# Side-chain replacements at a nanobody interface with an N-acetyltransferase domain

The surface covered by the nanobody spanned helix, strand and loop regions of its target, an N-acetyltransferase domain-containing protein. Tyrosines lay in and beside the helix, the strands carried both lysines and glutamates, and one loop combined a tryptophan with acidic residues. All structures and outcomes described here were computed, with variants judged on their predicted interfaces and none measured in an experiment.

Target sequence: MEIKLYEKQYFDQLCVVMDMARMQELKSENLEPVFVALKEAPYLEYFLSCKIYVAIKKGRLVGFIGFKPGKIEFIYIDPNEQNKGIATKLMEKVITELQRPIRLEVFTNNEQAKALYEKFGFQTIETIIENWSDEYPVKFSQDTMELR

Starting nanobody sequence: DVQLVESGGGLVQPGGSLRLSCAASGFTSSIIGMGWFRQAPGKEREFIGAIITSSGRTYYAISERGRFTISRDNSKNTLYLQMNSLRPEDTAVYYCAAITWYIGISDDEEAYNYWGQGTLVTVSS

In silico complex, binder last:
């Protein structure tokens, strides 16, 4: 498995992995109706403005992590490749590169993701409860975690 | 489709106050957060602060020193920036911006997908 910088040639594969992993995440939070495919998302430009590392296994994209100074913005693993240490390796790559403090956001009830972040030393510094939007006023709870 | 229009800029003496307004129109039910940025001549655009529309929770830049207050009138979809104790270095074009997708507040201008045209504030020395 190789971790390397995102290149435009990986865009289609990245979209497939993002859509599958994001849907899995939203389903676990009962937020499936807010799902939007990455190619059609209003945040696509912001998403691509991040620095992105991709994990490549036998020529296939199996995960990726995106970040900006001081912040990990997203990390997604192909649902069929989860629990194989890919997320850990992506996190290790980025944490050694970013200056402290490093922050990330995670759904409060995502115990598996929070356990991973806690192993790296992240601690919850804030928990919020908000409506998703006025158009879809379903409450969700989100933690901000910080690594000092 | 969201449109943002700032107003309230102008010339003010040092030590004075101004209240900027940002009227939102169009598909405003999609707005999750609104923020204020400014750009002084020859400088990069900088984050001032933002508000989450559903809760009214506000966030300010780490460098913010308590002279500015962000508020919102939910019934009019209008964002305000109250600026007090103004100084010549506050001279800038002030921008209103909105997020229709990001769950949290961001100090990164790239997170905001709608922008107003800006309103000029001049603090004369």
């Amino acid at each position: 498995m190789e971790i390397k910088l995102y290149e435009k040639q990986y865009f289609d594969q990245l979209c497939v992995v993002m859509d599958m992993a994001r849907m899995q995440e939203l389903k676990s939070e009962n937020l499936e109706p807010v799902f939007v495919a990455l190619k059609e998302a209003p945040y696509l430009e912001y998403f691509l403005s991040c620095k992105i590392y991709v994990a490549i296994k036998k020529g296939r994209l199996v995960g990726f992590i995106g970040f900006k100074p001081g912040k990990i913005e997203f990390i997604y693993i192909d649902p069929n490749e989860q629990n194989k240490g890919i997320a850990t390796k992506l996190m290790e790559k980025v944490i050694t590169e970013l200056q402290r403090p490093i922050r990330l956001e995670v759904f409060t009830n995502n115990e598996q993701a929070k356990a991973l972040y806690e192993k790296f030393g992240f601690q919850t510094i804030e928990t919020i409860i908000e409506n998703w939007s006025d158009e879809y006023p379903v409450k969700f709870s989100q933690d901000t975690m910080e690594l000092r | 489709d969201v449109q943002l229009v700032e107003s309230g800029g102008g010339l003010v003496q040092p030590g004075g106050s101004l209240r900027l307004s940002c009227a939102a129109s169009g598909f405003t039910s999609s707005i999750i957060g609104m923020g204020w940025f400014r750009q002084a001549p020859g400088k990069e655009r900088e984050f001032i602060g933002a508000i989450i529309t559903s809760s009214g929770r506000t966030y300010y830049a780490i460098s913010e020193r308590g002279r500015f207050t962000i508020s919102r009138d939910n019934s009019k979809n209008t964002l305000y920036l109250q600026m007090n104790s103004l100084r010549p270095e506050d001279t800038a074009v002030y921008y209103c911006a909105a997020i229709t997708w990001y769950i949290g507040i961001s100090d990164d201008e790239e997170a905001y997908n709608y922008w107003g045209q800006g309103t000029l504030v001049t603090v004369s020395s």

Residues were numbered sequentially along each chain, without an antibody numbering scheme. Each variant was built on, and compared with, the best design up to that point, termed the baseline.

## CDR3 at the helix and the neighbouring loops

The replacement D108G, in CDR3, was strongly disfavored by the calculation. In the starting design, D108 had rested against target Y46 and formed a salt bridge with target K68, whereas the variant could not be placed reliably. Glycine removes the carboxylate and loosens the backbone, so the loop had probably lost an anchor.

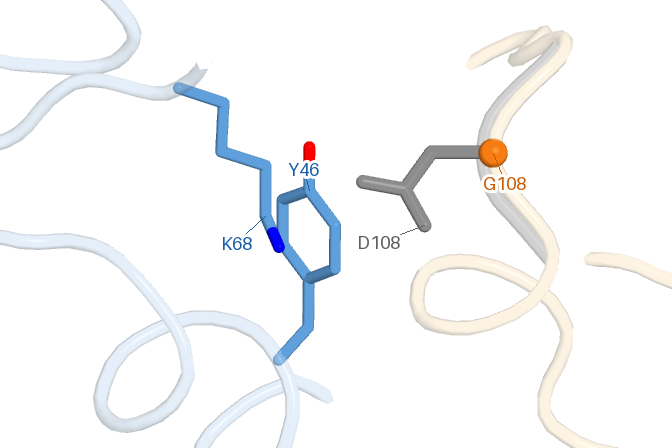
D108G near target Y46 and K68, with the old side chain gray, the new residue orange and target residues blue. Throughout, dashed lines are the polar contacts of just the one model drawn; the text goes by what most predictions agree on, which may be fewer bonds.

With Y102F, also in CDR3, predicted affinity fell sharply, and no dependable binding mode emerged. Y102 had made no consistent contact with the target, so the contacts did not explain the result. Since phenylalanine lacks only the hydroxyl, that group may have served a polar role or helped shape the loop.

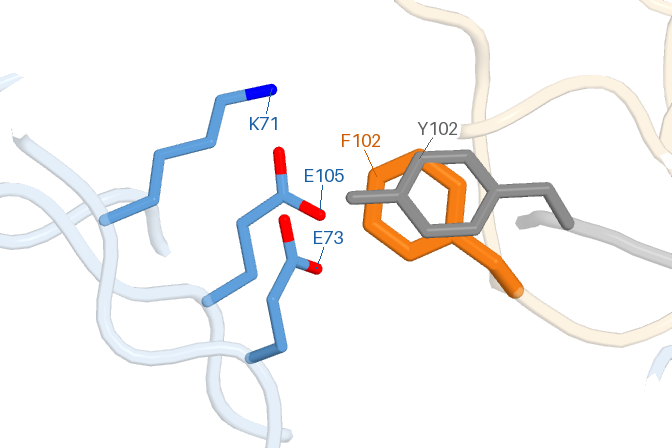
Y102F with target K71, E73 and E105.

S29G/S55D underperformed the baseline in silico by a wide margin, and its position on the target was uncertain. In CDR1, S29 had shared a backbone hydrogen bond with target E135, while S55 in CDR2 had hydrogen-bonded to target E130. Aspartate might have repelled that glutamate, and glycine might have made CDR1 too mobile, but the effects were not separated.

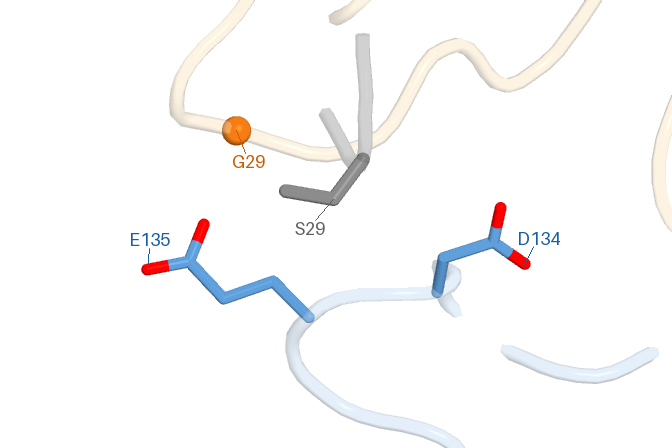
S29G beside target D134 and E135.

R57K/Y59W/Y102H was much less likely to bind, by the model, which found no convincing complex. In CDR2, R57 had only grazed target E126, I128 and E130, and neither Y59 nor the CDR3 residue Y102 had held a stable contact. The contacts offered little explanation, although the result agreed with the earlier sensitivity of position 102.

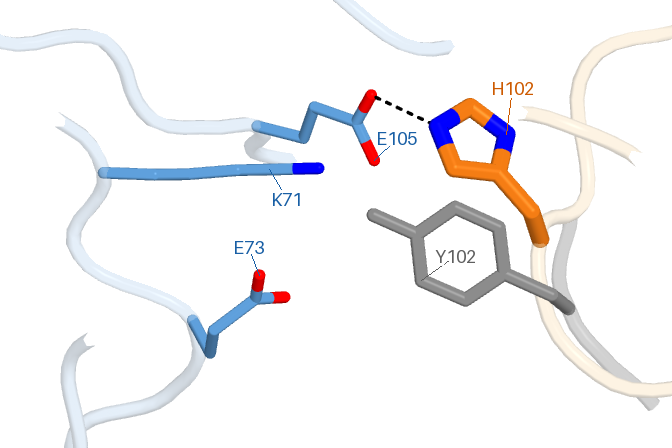
Y102H with target K71, E73 and E105.

For the CDR3 pair W101F/E109S, predicted affinity was far lower, and the binding orientation was unresolved. W101 had packed against target P42, Y43 and Y46, whereas E109 had no regular partner. A smaller ring covering less of this patch was the plausible cause, though a role for E109S could not be excluded.

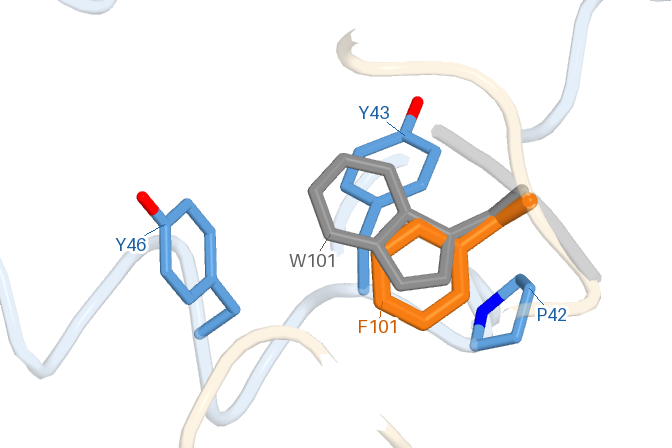
W101F with target P42, Y43 and Y46.

## The acidic strands and the aromatic patches

I32M/I52R/G104R, with a replacement in each CDR, outperformed the starting design in silico and became the baseline. M32 kept the isoleucine's contact with target S133 and also reached W132. R52 still lay against target E130, but added a salt bridge to it and hydrogen bonds to the backbone of N131 and W132.

Where G104 had scarcely reached target E105, R104 packed along E105, I128 and Q142, formed a salt bridge with E126, and hydrogen-bonded to Q142 and T144. Binder Y102 also gained a hydrogen bond to target E105. Long, positive side chains appeared well suited to these acidic strands, although no single replacement could be credited.

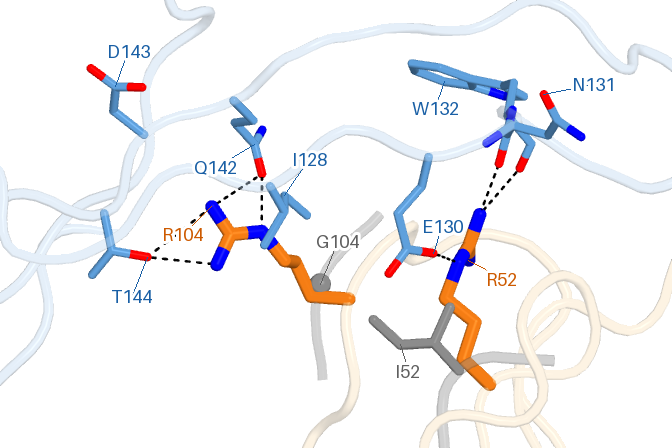
G104R and I52R with target I128, E130, N131, W132, Q142 and T144.

The calculation heavily disfavored R57Y/W101R/I103L and gave it no trustworthy placement. In the new baseline, R57 had formed a salt bridge with target E130, W101 had covered target P42, Y43 and Y46, and I103 in CDR3 had leaned on target W132 and F140. Losing the salt bridge or putting a charge on the tyrosine patch could each have been costly; the leucine's share was unknown.

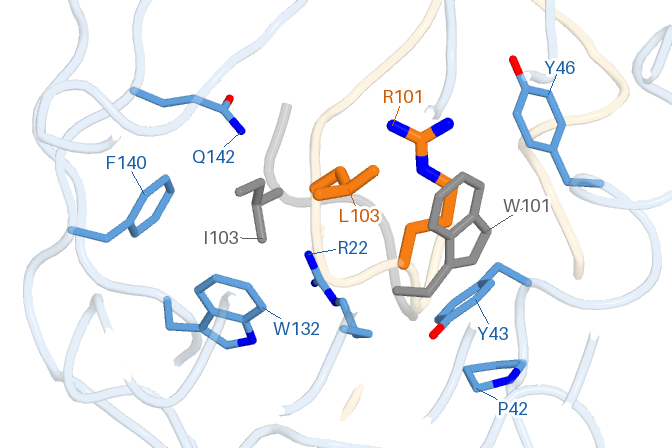
I103L and W101R with target P42, Y43, Y46, W132 and F140.

D108Y/E110W lowered predicted affinity greatly and left the complex poorly defined. Both CDR3 carboxylates had paired with target K68, and E110 had also touched target Y46. Aromatic rings can pack on a tyrosine, but they cannot supply these salt bridges, and their bulk may have crowded the site.

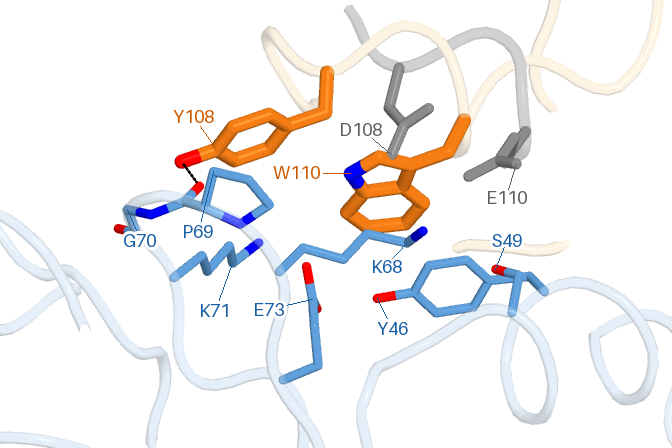
D108Y and E110W with target Y46, S49, K68 and K71.

M32F/R104H/N113F underperformed in silico. F32 preserved the contacts with target W132 and S133, and F113 in CDR3 settled against target P42, which the asparagine had only brushed. H104, however, retained just the packing on target E105, consistent with a side chain too short and too weakly basic to stand in for arginine.

Elsewhere, binder Y102 exchanged target E105 for W132, F140 and Q142, binder I103 left W132, and binder R57 lost its salt bridge. R104H was the likeliest cause, but it was not tested alone.

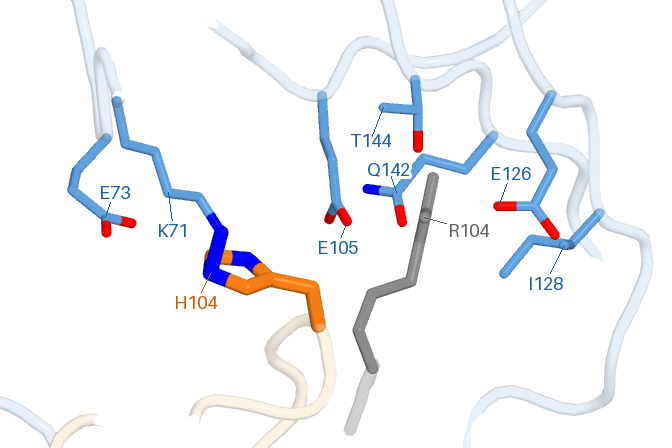
R104H with target E105, E126, I128, Q142 and T144.

M32K/I103S was less likely to bind, by the model. K32 stayed on target W132 and hydrogen-bonded to its backbone, but no longer packed on S133. S103 traded the isoleucine's packing on target W132 and F140 for hydrogen bonds to E105 and Q142. Binder S29 and S54 gained bonds to target D134 and E130, respectively, while binder R52 lost its bonds to the target backbone and R57 its salt bridge. The new polar contacts apparently did not repay these losses.

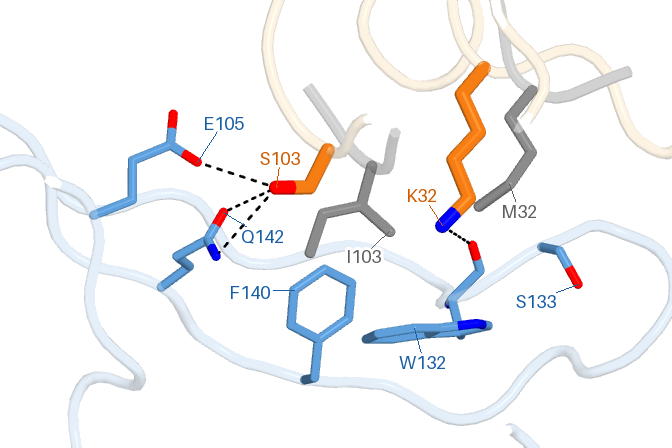
M32K and I103S with target E105, W132, S133, F140 and Q142.

With S29M/D108M/A111F, predicted affinity fell steeply, and the model could not settle on an arrangement. S29 had been only marginally in contact with target E135, but D108 had paired with target K68, and A111 in CDR3 had sat against target Y46. Removing the charge at 108 echoed D108G, and phenylalanine may have been too large for the alanine's space.

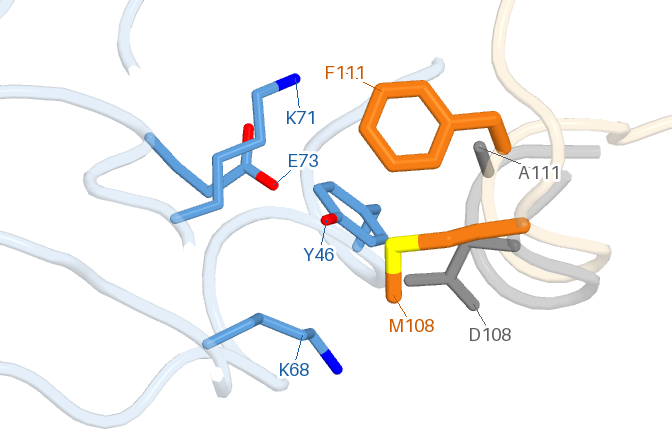
D108M and A111F with target Y46, K68, K71 and E73.

## CDR1 and the tryptophan-bearing target loop

T28R/S30H, in CDR1, left predicted affinity essentially unchanged and was not carried forward. R28, like the threonine, only skimmed target E135. H30 gave up the serine's hydrogen bond and packing with that glutamate, while binder R57 gained a salt bridge to target E126. Either these changes offset one another or the E135 contacts mattered little.

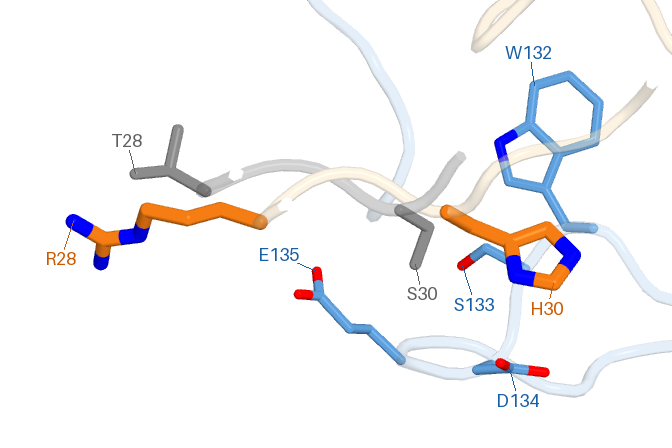
T28R and S30H with target W132, S133, D134 and E135.

S30H/I103L was favored by the calculation, and both replacements entered the baseline. H30 kept only a glancing contact with target E135, and L103 left target W132 and F140 to lie loosely near Y46 and E73. Binder Y102 took over the packing on W132 and F140 and switched its hydrogen bond from target E105 to E130, while binder R104 lost a hydrogen bond to target Q142. Since neither new side chain made a firm contact, the benefit may have come indirectly, through the repositioned tyrosine.

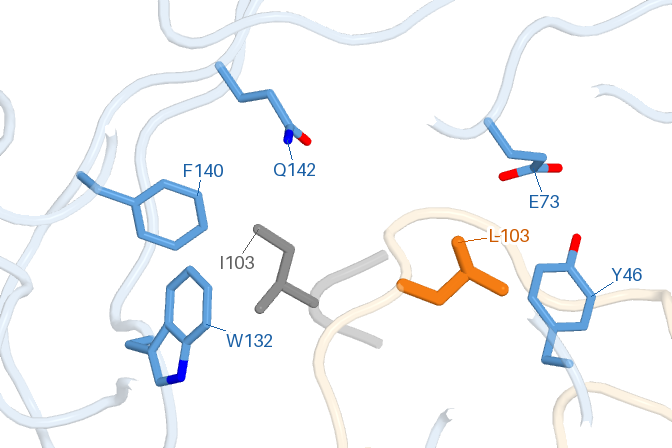
I103L with target Y46, E73, W132, F140 and Q142.

## The centre and margins of the interface

W101I underperformed severely in silico, and no credible bound structure was obtained. The tryptophan had spanned target P42, Y43 and Y46, and here its replacement was tested in isolation. Hydrophobicity alone seemed insufficient. Together with the variants carrying phenylalanine and arginine, the result suggested a need for the broad, flat indole ring.

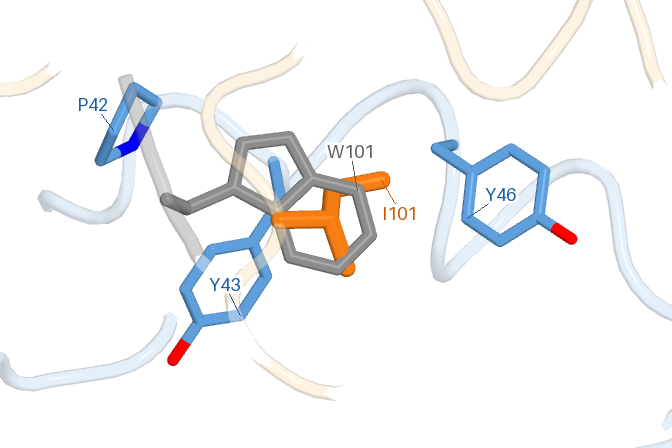
W101I with target P42, Y43 and Y46.

The reversion H30S was neither favored nor disfavored, so the baseline kept H30. Histidine and serine both made only faint contact with target E135. Because this variant retained L103 without the histidine, it pointed to I103L as the source of the gain from S30H/I103L.

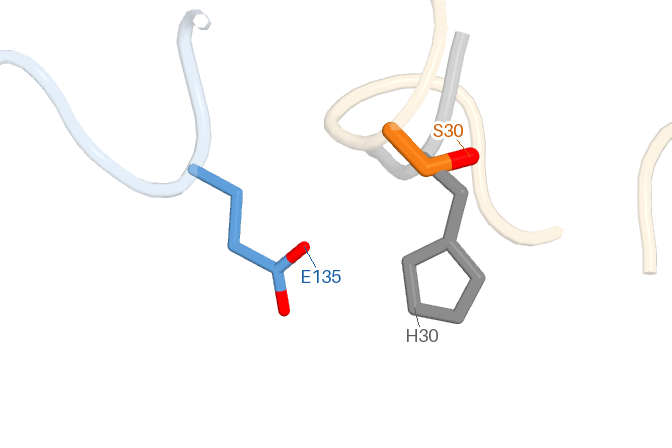
H30S beside target E135.

With I105Y, in CDR3, predicted affinity rose, and the variant became the baseline. The isoleucine had lacked a lasting contact, whereas the tyrosine hydrogen-bonded to target E126. Binder R57 also came to rest on target I128, and binder R104 gained packing and a hydrogen bond with target Q142. A long side chain ending in a donor presumably suited this acidic strand and may have steadied its neighbours.

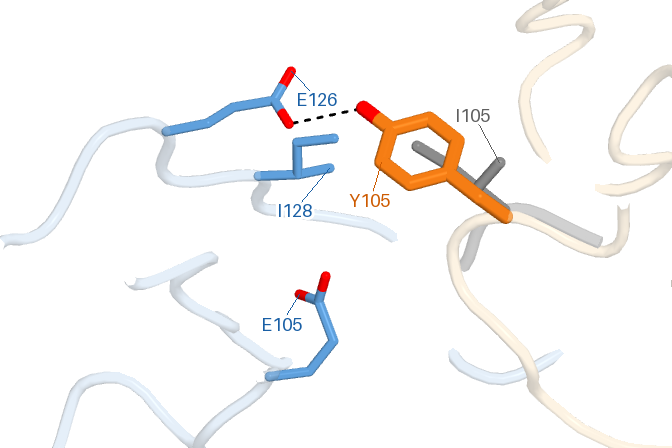
I105Y with target E105, E126 and I128.

S29F/E110Y/A111Y was far less likely to bind, by the model, and its placement was doubtful. S29 had hardly engaged target E135, but E110 had hydrogen-bonded to target S49 and paired with K68, and A111 had packed against target Y46. As in earlier variants at 110 and 111, lost charge and added bulk were both plausible causes.

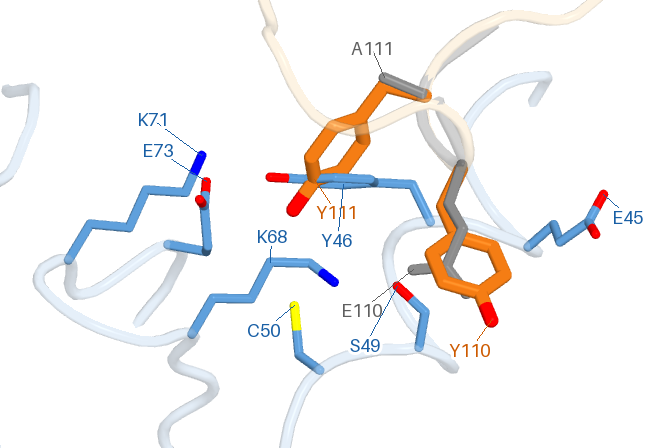
E110Y and A111Y with target Y46, S49 and K68.

## The resulting interface

The best design overall carried S30H/I32M/I52R/I103L/G104R/I105Y. Its predicted affinity was far higher than that of the starting nanobody, and its interface was modelled with confidence.

Final nanobody sequence: DVQLVESGGGLVQPGGSLRLSCAASGFTSHIMGMGWFRQAPGKEREFIGAIRTSSGRTYYAISERGRFTISRDNSKNTLYLQMNSLRPEDTAVYYCAAITWYLRYSDDEEAYNYWGQGTLVTVSS

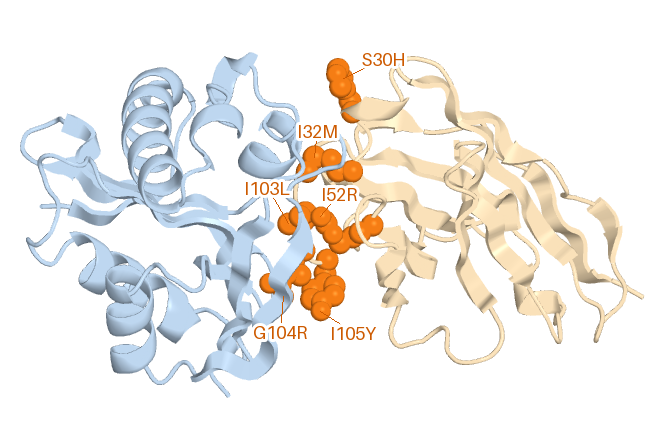
The final complex, with the target pale blue, the binder pale orange and side chains that differ from the start as orange spheres.

The predictions favored an interface carried mainly by CDR3. On the helical side, this meant tryptophan at binder position 101 over target P42, Y43 and Y46, carboxylates at 108 and 110 for target K68, and a small residue at 111 against Y46. Single replacements supported the roles of W101 and D108, whereas those of E110 and A111 were inferred from combined variants. Binder D107 added a salt bridge to target K71 in the final model.

On the acidic strands, the calculation preferred long cations and hydrogen-bond donors: arginines at binder positions 52 and 57 for target E130, arginine at 104 for target E105 and E126, and tyrosine at 105 for E126. Around target W132, it favored nonpolar packing from binder M32 and Y102, with leucine at 103 apparently leaving room for the tyrosine. Binder position 30 accepted serine or histidine about equally.

The predictions argued against replacing binder W101, removing the hydroxyl of Y102 or giving up the aspartate at 108. With less certainty, they also disfavored a shorter side chain at 104, polar residues at 32 and 103 together, and bulky aromatics at 108, 110 and 111, where acidic or small side chains fitted best.